# Interface changes in a minibinder against a Geodermatophilaceae monooxygenase

The target is an antibiotic biosynthesis monooxygenase from Geodermatophilaceae.

Target sequence: PTATPTATPTATPTATPTAAAEPVTVTAARVVRPERRGAFERWAEEILAVAAAFPGNLGATLLHPGEGSSEYHLVYRFADEASLAAWEASPQRRSALEQLRGMVDEERFVRVAGLDSFSPVRRSRARAGG

Starting binder sequence: NLFETFEEAKKDFEVKGKNLIEKVKKISPGDVGKFSKYLSKFLSILEEYLREYEENKENITKEDVREFKELVEKYLVMFVARYLELKSQ

A model of the two together, with the target as the first chain:
């Protein structure tokens, strides 16, 4: 249909059939010692603002640790996988991550695409009786 | 012990969920009930998971802890995504 000046090797078709763009949500969980909390929160405000202005971002927020926890969650929502990939490869994100060095003891990342409603998901292979 | 880690993760999720509901209250008070219901459902499922392991604490592995934390993270992501969706309206 439309011209495609970029090389899109195997891609094809055209476009149409599927891949309805479907939002993707990503969390970055980061464990931060109490003495680094203020610096981390200032950093988080900055990267969230940068992410919120990035093409395809549908929202971003910081969740503070609960009582007794040192784990923060930065949560980002993007319009589709391509927008998320562009953010993850961006100089803006890379620059922000350089400033994070030394603040974080542990990291964990989770990605979910195409969220269903709030339907519960049970643990799949629980053995009763152990 | 590893079972305490399950309890800590669930508690942290509960606190984050309640704080998120306070954000919902500020932007859409009429949706607080819906979000509260979903938080209760997620917590109920996590409680059931804990009960299954509480009877066999000695058999909990590091992989079990990782799987539980991943489940908690997925619920958190689902909850926050709905909040961000609401906020963008």
């Amino acid at each position: 249909p439309t011209a495609t000046p970029t090389a899109t090797p195997t891609a094809t078709p055209t476009a149409t059939p599927t891949a309805a763009a479907e939002p993707v949500t990503v969390t970055a969980a980061r464990v931060v010692r109490p003495e680094r909390r203020g610096a981390f929160e200032r950093w988080a405000e900055e990267i969230l603002a940068v992410a919120a202005a990035f093409p395809g971002n549908l929202g971003a927020t910081l969740l503070h640790p609960g009582e007794g926890s040192s784990e923060y969650h930065l949560v980002y929502r993007f319009a589709d996988e391509a927008s998320l990939a562009a953010w993850e490869a961006s100089p803006q994100r890379r620059s922000a991550l350089e400033q994070l060095r030394g603040m974080v003891d542990e990291e964990r990342f989770v990605r979910v695409a195409g969220l269903d409603s709030f339907s519960p998901v049970r643990r799949s292979r629980a053995r009763a009786g152990g | 012990n590893l079972f305490e880690t399950f309890e800590e993760a669930k508690k942290d999720f509960e606190v984050k969920g309640k704080n998120l509901i306070e954000k919902v209250k500020k932007i859409s008070p009429g949706d607080v009930g819906k979000f509260s219901k979903y938080l209760s459902k997620f917590l109920s499922i996590l409680e059931e998971y804990l009960r299954e392991y509480e009877e066999n604490k000695e058999n909990i592995t590091k992989e079990d802890v990782r799987e539980f934390k991943e489940l908690v993270e997925k619920y958190l992501v689902m909850f926050v995504a709905r909040y961000l969706e609401l906020k963008s309206q």

All structures are computer models, and all effects on binding are predicted from them rather than measured.

## Helix 3, its neighbors and the target's strands

The first mutant makes the binder changes Y53W and L84V. Y53, in helix 2, has no stable contact, while L84, in helix 3, rests on target G59, A60 and R77. Due to these changes, the predicted interaction is severely undermined, and the starting design remains the reference, the best so far. W53 reaches target R125 and A126, and V84 loses target A60. Valine may be too short here, although either change could be responsible.

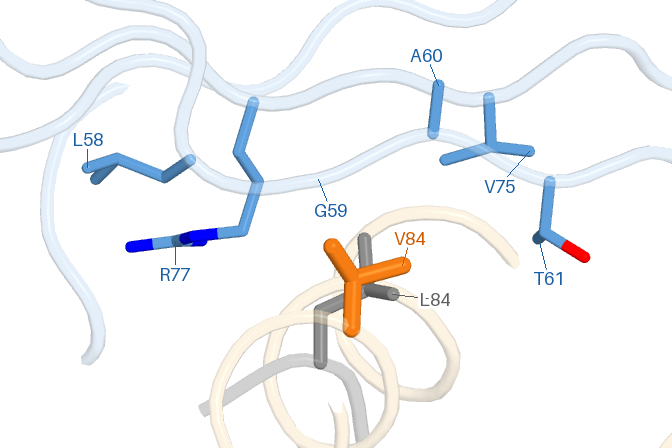
L84V beside target G59, A60 and R77, with the old side chain in gray, the new one in orange and target residues in blue. Only one of the repeated predictions is pictured each time, with dashes for its possible hydrogen bonds; the text counts only contacts that most of the models share.

V77K and R82Q alter helix 3, where V77 lies against target T25, T27 and V112 and R82 grazes target L115. This mutant's predicted affinity sinks below the reference. K77 keeps the same partners, while Q82 meets target F118 and hydrogen-bonds to the target's D116 backbone. Placing a charge on an uncharged patch may cost more than that bond returns.

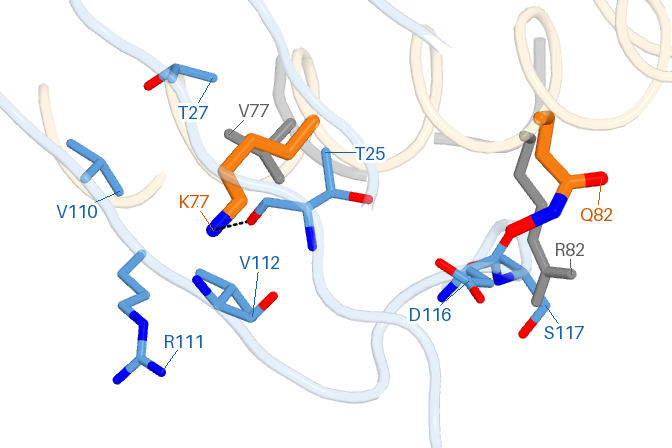
V77K and R82Q with target T25, T27, V112 and D116.

The binder is next altered by Y38E and Y53R, replacing helix 2 tyrosines that lack stable target contacts. Its modelled grip is greatly loosened. No reliable pose emerges, so contacts cannot explain the loss; the rings may support the binder's own fold.

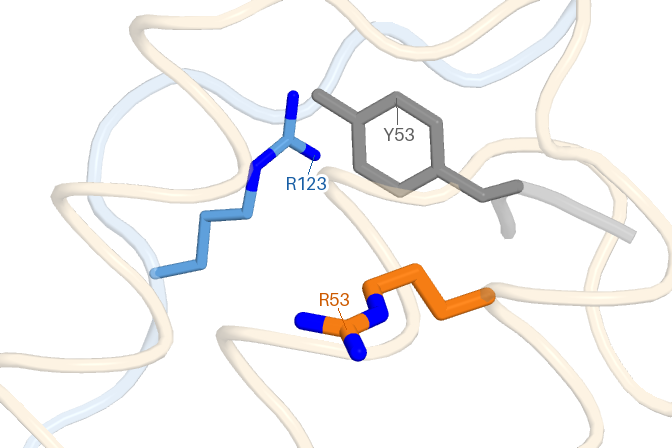
Y53R, superposed on the reference pose, near target R123.

K74W and L76F put aromatic rings on helix 3, where K74 has no steady partner and L76 sits on target L63 and H73. Due to the pair, the computed interaction is badly undermined. The mutant cannot be placed with confidence, so crowding by the larger side chains is only a guess.

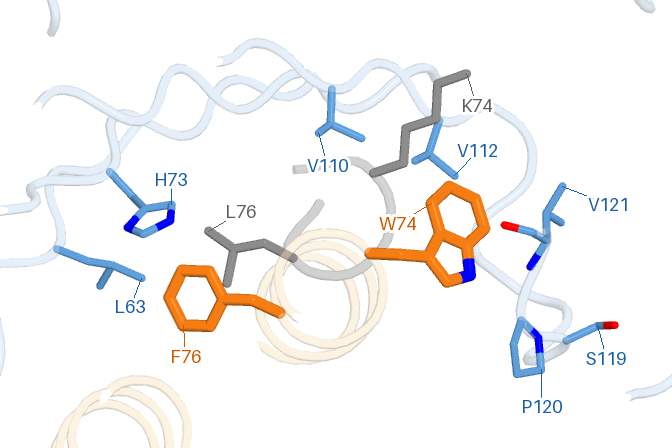
K74W and L76F with target L63, H73, V110 and V112.

E73P and E85Y remove two acids from helix 3. E73 hydrogen-bonds to target H73 and forms a salt bridge with target R108, while E85 pairs with target R77. The mutant's expected affinity falls far below the reference. Both replacements only brush the target. The lost polar bonds probably matter, and proline may also distort the helix.

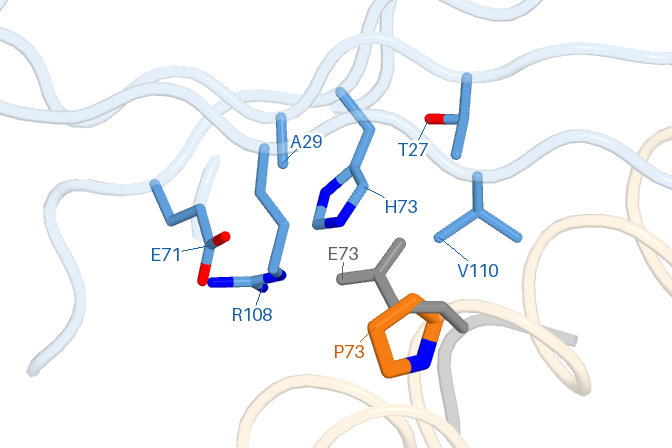
E73P near target H73, R108 and V110.

## The flanking contacts and the target's loops

E48K reverses a helix 2 charge that pairs with target R122, and R82V removes the arginine that grazes target L115. The binder's predicted grip is thereby tightened, and this mutant becomes the reference. Neither new residue holds a contact, but the pose shifts: binder K69 pairs with target E71, and binder E70 meets target V110. The gain may come from this repositioning and cannot be assigned to one change.

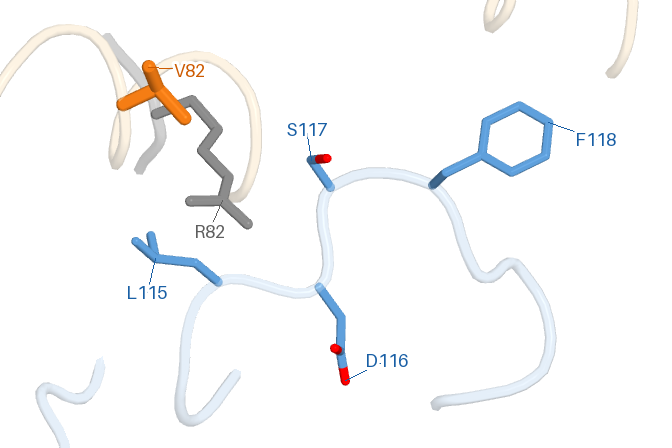
R82V near target L115, D116 and F118.

K16R is combined with Y49A. In helix 1, K16 touches target L63 and hydrogen-bonds to the target's E71 backbone; Y49, in helix 2, now has no steady partner. Due to these changes, the modelled interaction is strongly undermined. R16 keeps the backbone bond, adds one to target H73 and trades target L63 for P65. The pose moves and binder K69 loses its salt bridge, suggesting that one or both changes unsettle the wider interface.

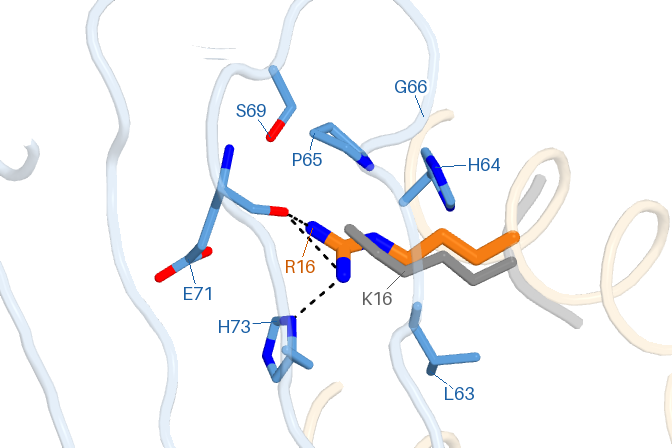
K16R among target L63, P65, E71 and H73.

D12N, F42Y and K69F span all three helices. D12 contacts target S69 and hydrogen-bonds to the target's G66 backbone, F42 touches target F118, and K69 pairs with target E71. Predicted affinity drops far below the reference. N12 and Y42 make only glancing contact, and F69 has no stable partner. Losing both polar links is a plausible cause.

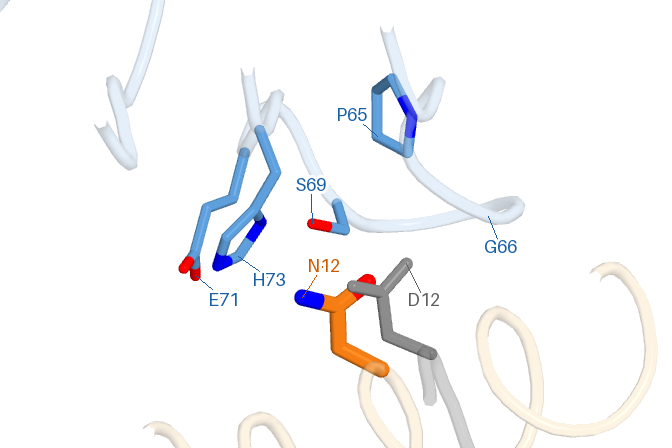
D12N beside target G66, S69 and E71.

The binder is altered by Y38E, at a position without steady contacts, and L84W, where leucine rests on target G59 and R77. Its computed grip is greatly loosened, and no dependable pose is found. Both mutants containing Y38E behave this way, which casts suspicion on that change without isolating it.

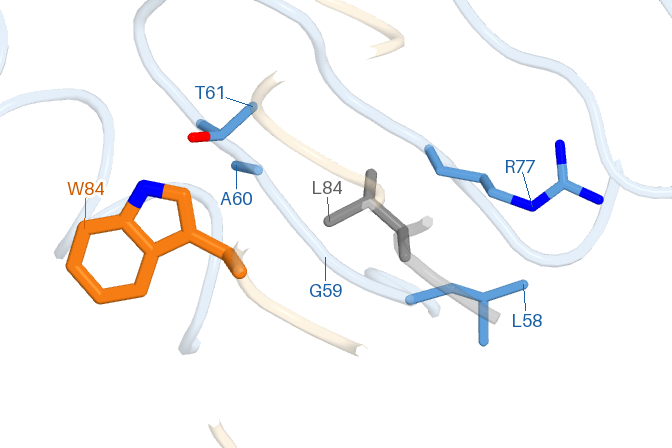
L84W, superposed on the reference pose, near target G59, A60, T61 and R77.

K16N shortens the residue that reaches target L63 and E71, while I45E and Y75F alter helix 2 and helix 3 positions now lacking stable contacts. Due to the three changes, the predicted interaction is severely undermined. N16 only skims the target, and E45 and F75 gain no partners. Asparagine is probably too short to keep lysine's backbone bond.

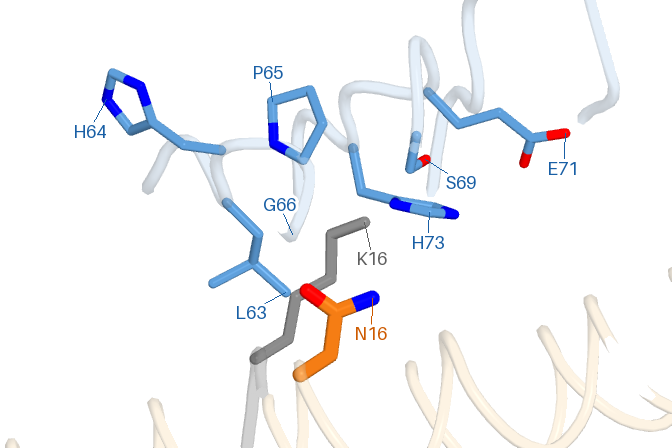
K16N with target L63, H64, E71 and H73.

E67Q and M78I lie in helix 3, where E67 has no steady partner and M78 touches target D116 and S117. The mutant's expected affinity stays about level with the reference, which is retained. Q67 remains free, and I78 meets target F118 in a shifted pose, apparently exchanging one loop contact for a comparable one.

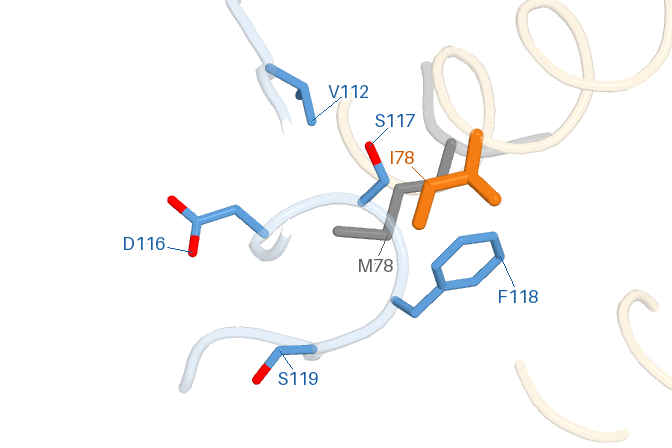
M78I beside target D116, S117 and F118.

## The binding face of helix 3

The binder is altered by F6I, V77A and L84W. F6, in helix 1, makes no stable contact, V77 covers target T25, T27 and V112, and L84 meets target G59 and R77. The modelled grip is tightened, and all three changes enter the reference. A77 keeps target T25 and V112, while W84 spreads onto target A60, T61, V75 and Y76 as well. This broader packing may drive the gain, perhaps helped by the smaller alanine. Tryptophan is thus acceptable at position 84, at least in this setting.

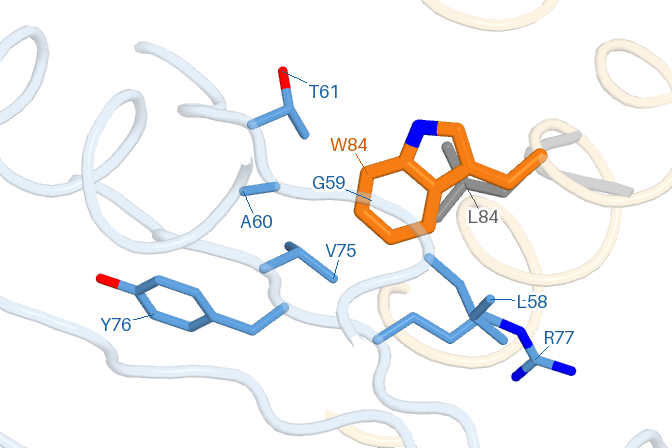
L84W with target G59, A60, T61, V75, Y76 and R77, the old binder superposed on the new pose.

E73D and W84M follow. E73 bonds to target H73 and R108 but lies near the like-charged target E71, and W84 covers the patch around target A60. Due to these changes, the computed interaction is reinforced, and both are carried forward. D73 keeps both bonds without the close approach to target E71, which may ease repulsion. M84 retains target G59, A60, T61 and R77, so a flexible nonpolar chain seems sufficient there.

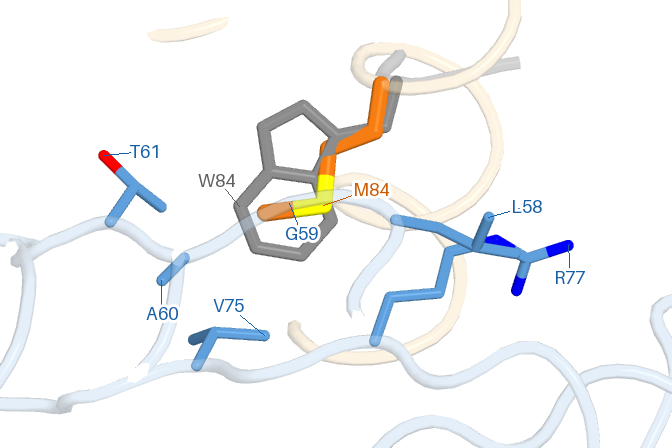
W84M with target G59, A60, T61 and R77, the old binder superposed on the new pose.

V80W and A81V enlarge adjacent residues: V80 sits on target L63 and V75, and A81 on target R77. Predicted affinity sinks below the reference. V81 adds target T25 and L115, while W80 leaves target L63 and takes over target G59, A60 and T61 from binder M84. The ring appears to compete for a surface that is already well covered.

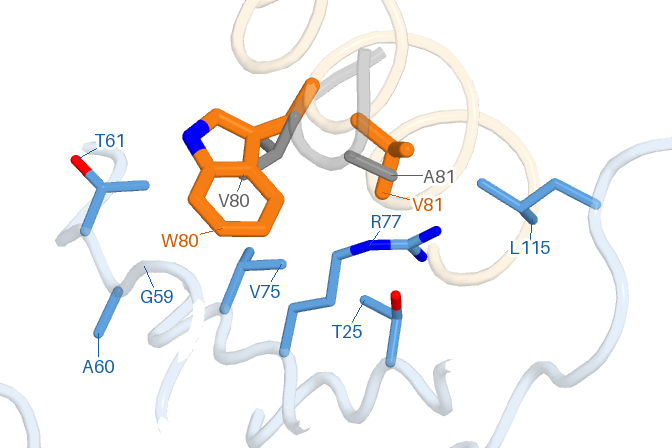
V80W and A81V with target T25, G59, A60, T61, R77 and L115.

## Helix 3 from its N-terminal end to its center

The binder is altered by D64Q, R66K and E67Q. D64 grazes target R123, R66 leans on target R108, and E67 now forms a salt bridge with target R123. The predicted grip is kept much as it was, and the reference stands. Neither glutamine holds a contact and K66 only brushes target R108, while binder F79 gains target F118. These edge contacts appear dispensable or easily offset.

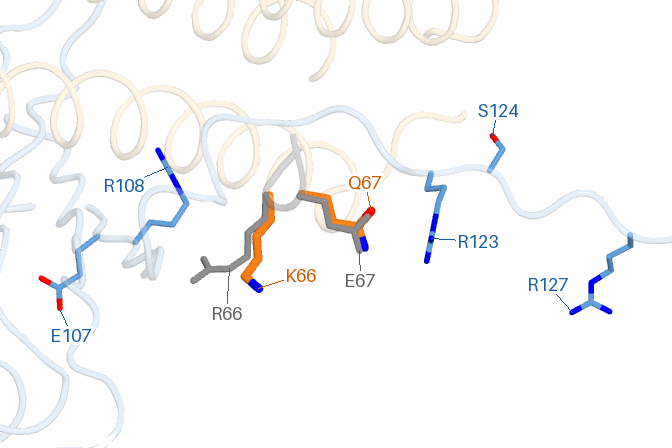
R66K and E67Q near target R108 and R123.

D64F and E70Q replace two acids, the first grazing target R123 and the second lying against target R108 and V110. The modelled interaction is essentially undisturbed, and neither change is kept. In a shifted pose, F64 meets target A126 and Q70 retains target V110, suggesting that neither charge is essential.

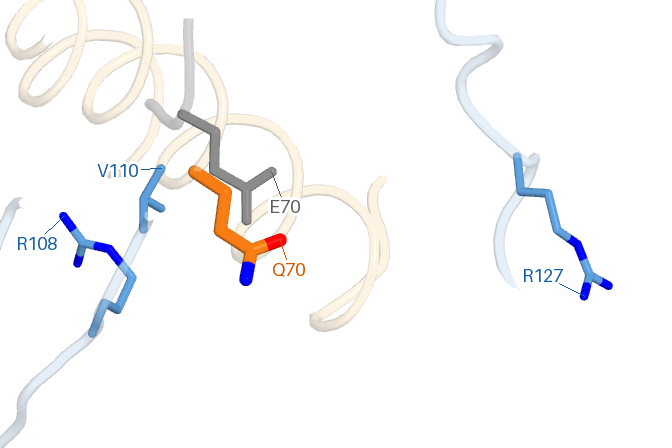
E70Q beside target R108 and V110.

D64A, A77E and A81L alter the residue that grazes target R123 and two alanines, A77 on target T25 and V112 and A81 on target R77. Expected affinity falls far below the reference. E77 adds a hydrogen bond to target T27 and L81 reaches target L115, but A64 has no partner and binder E70 loses target V110. As with lysine, partly burying a charge at position 77 may be costly, and bulk at 81 may contribute.

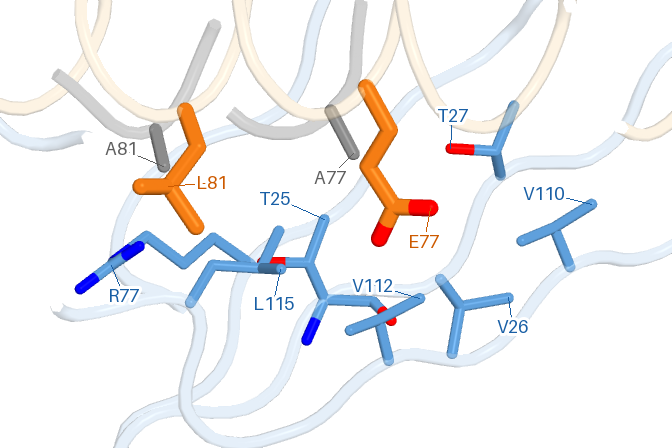
A77E and A81L with target T25, T27, R77, V112 and L115.

## The interface as a whole

The best design carries F6I, E48K, E73D, V77A, R82V and L84M. Its interface is modelled with confidence, and it is predicted to bind far better than the start.

Final binder sequence: NLFETIEEAKKDFEVKGKNLIEKVKKISPGDVGKFSKYLSKFLSILEKYLREYEENKENITKEDVREFKELVDKYLAMFVAVYMELKSQ

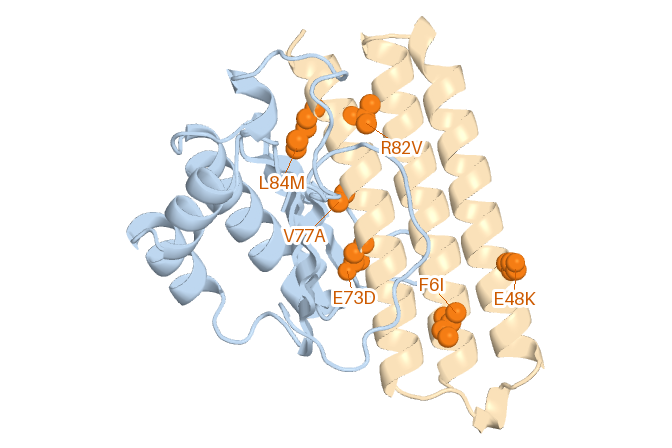
The final complex, with the target in pale blue, the binder in pale orange and side chains that differ from the start as orange spheres.

Because every mutant combines changes, preferences at single positions are inferences. The predictions favor a binder that lays a nonpolar face of helix 3 across the target's strands: leucine at 76 and valine at 80 against target L63, small uncharged residues at 77 and 81, and methionine or tryptophan at 84 over target G59 to T61.

They also favor polar anchors around that face. These are an acid at binder position 73, possibly best as aspartate, for target H73 and R108, glutamate at 85 for target R77, and lysine at 69 for target E71. On helix 1, D12 and K16 hold the target's backbone at G66 and E71. Binder positions 64, 66, 67, 70 and 78 appear more forgiving.

The changes to avoid, by these predictions, are a charge at 77, proline at 73, extra bulk at 76, 80 or 81, and replacement of K16 or of the helix 2 tyrosines, even where those tyrosines make no steady contact with the target.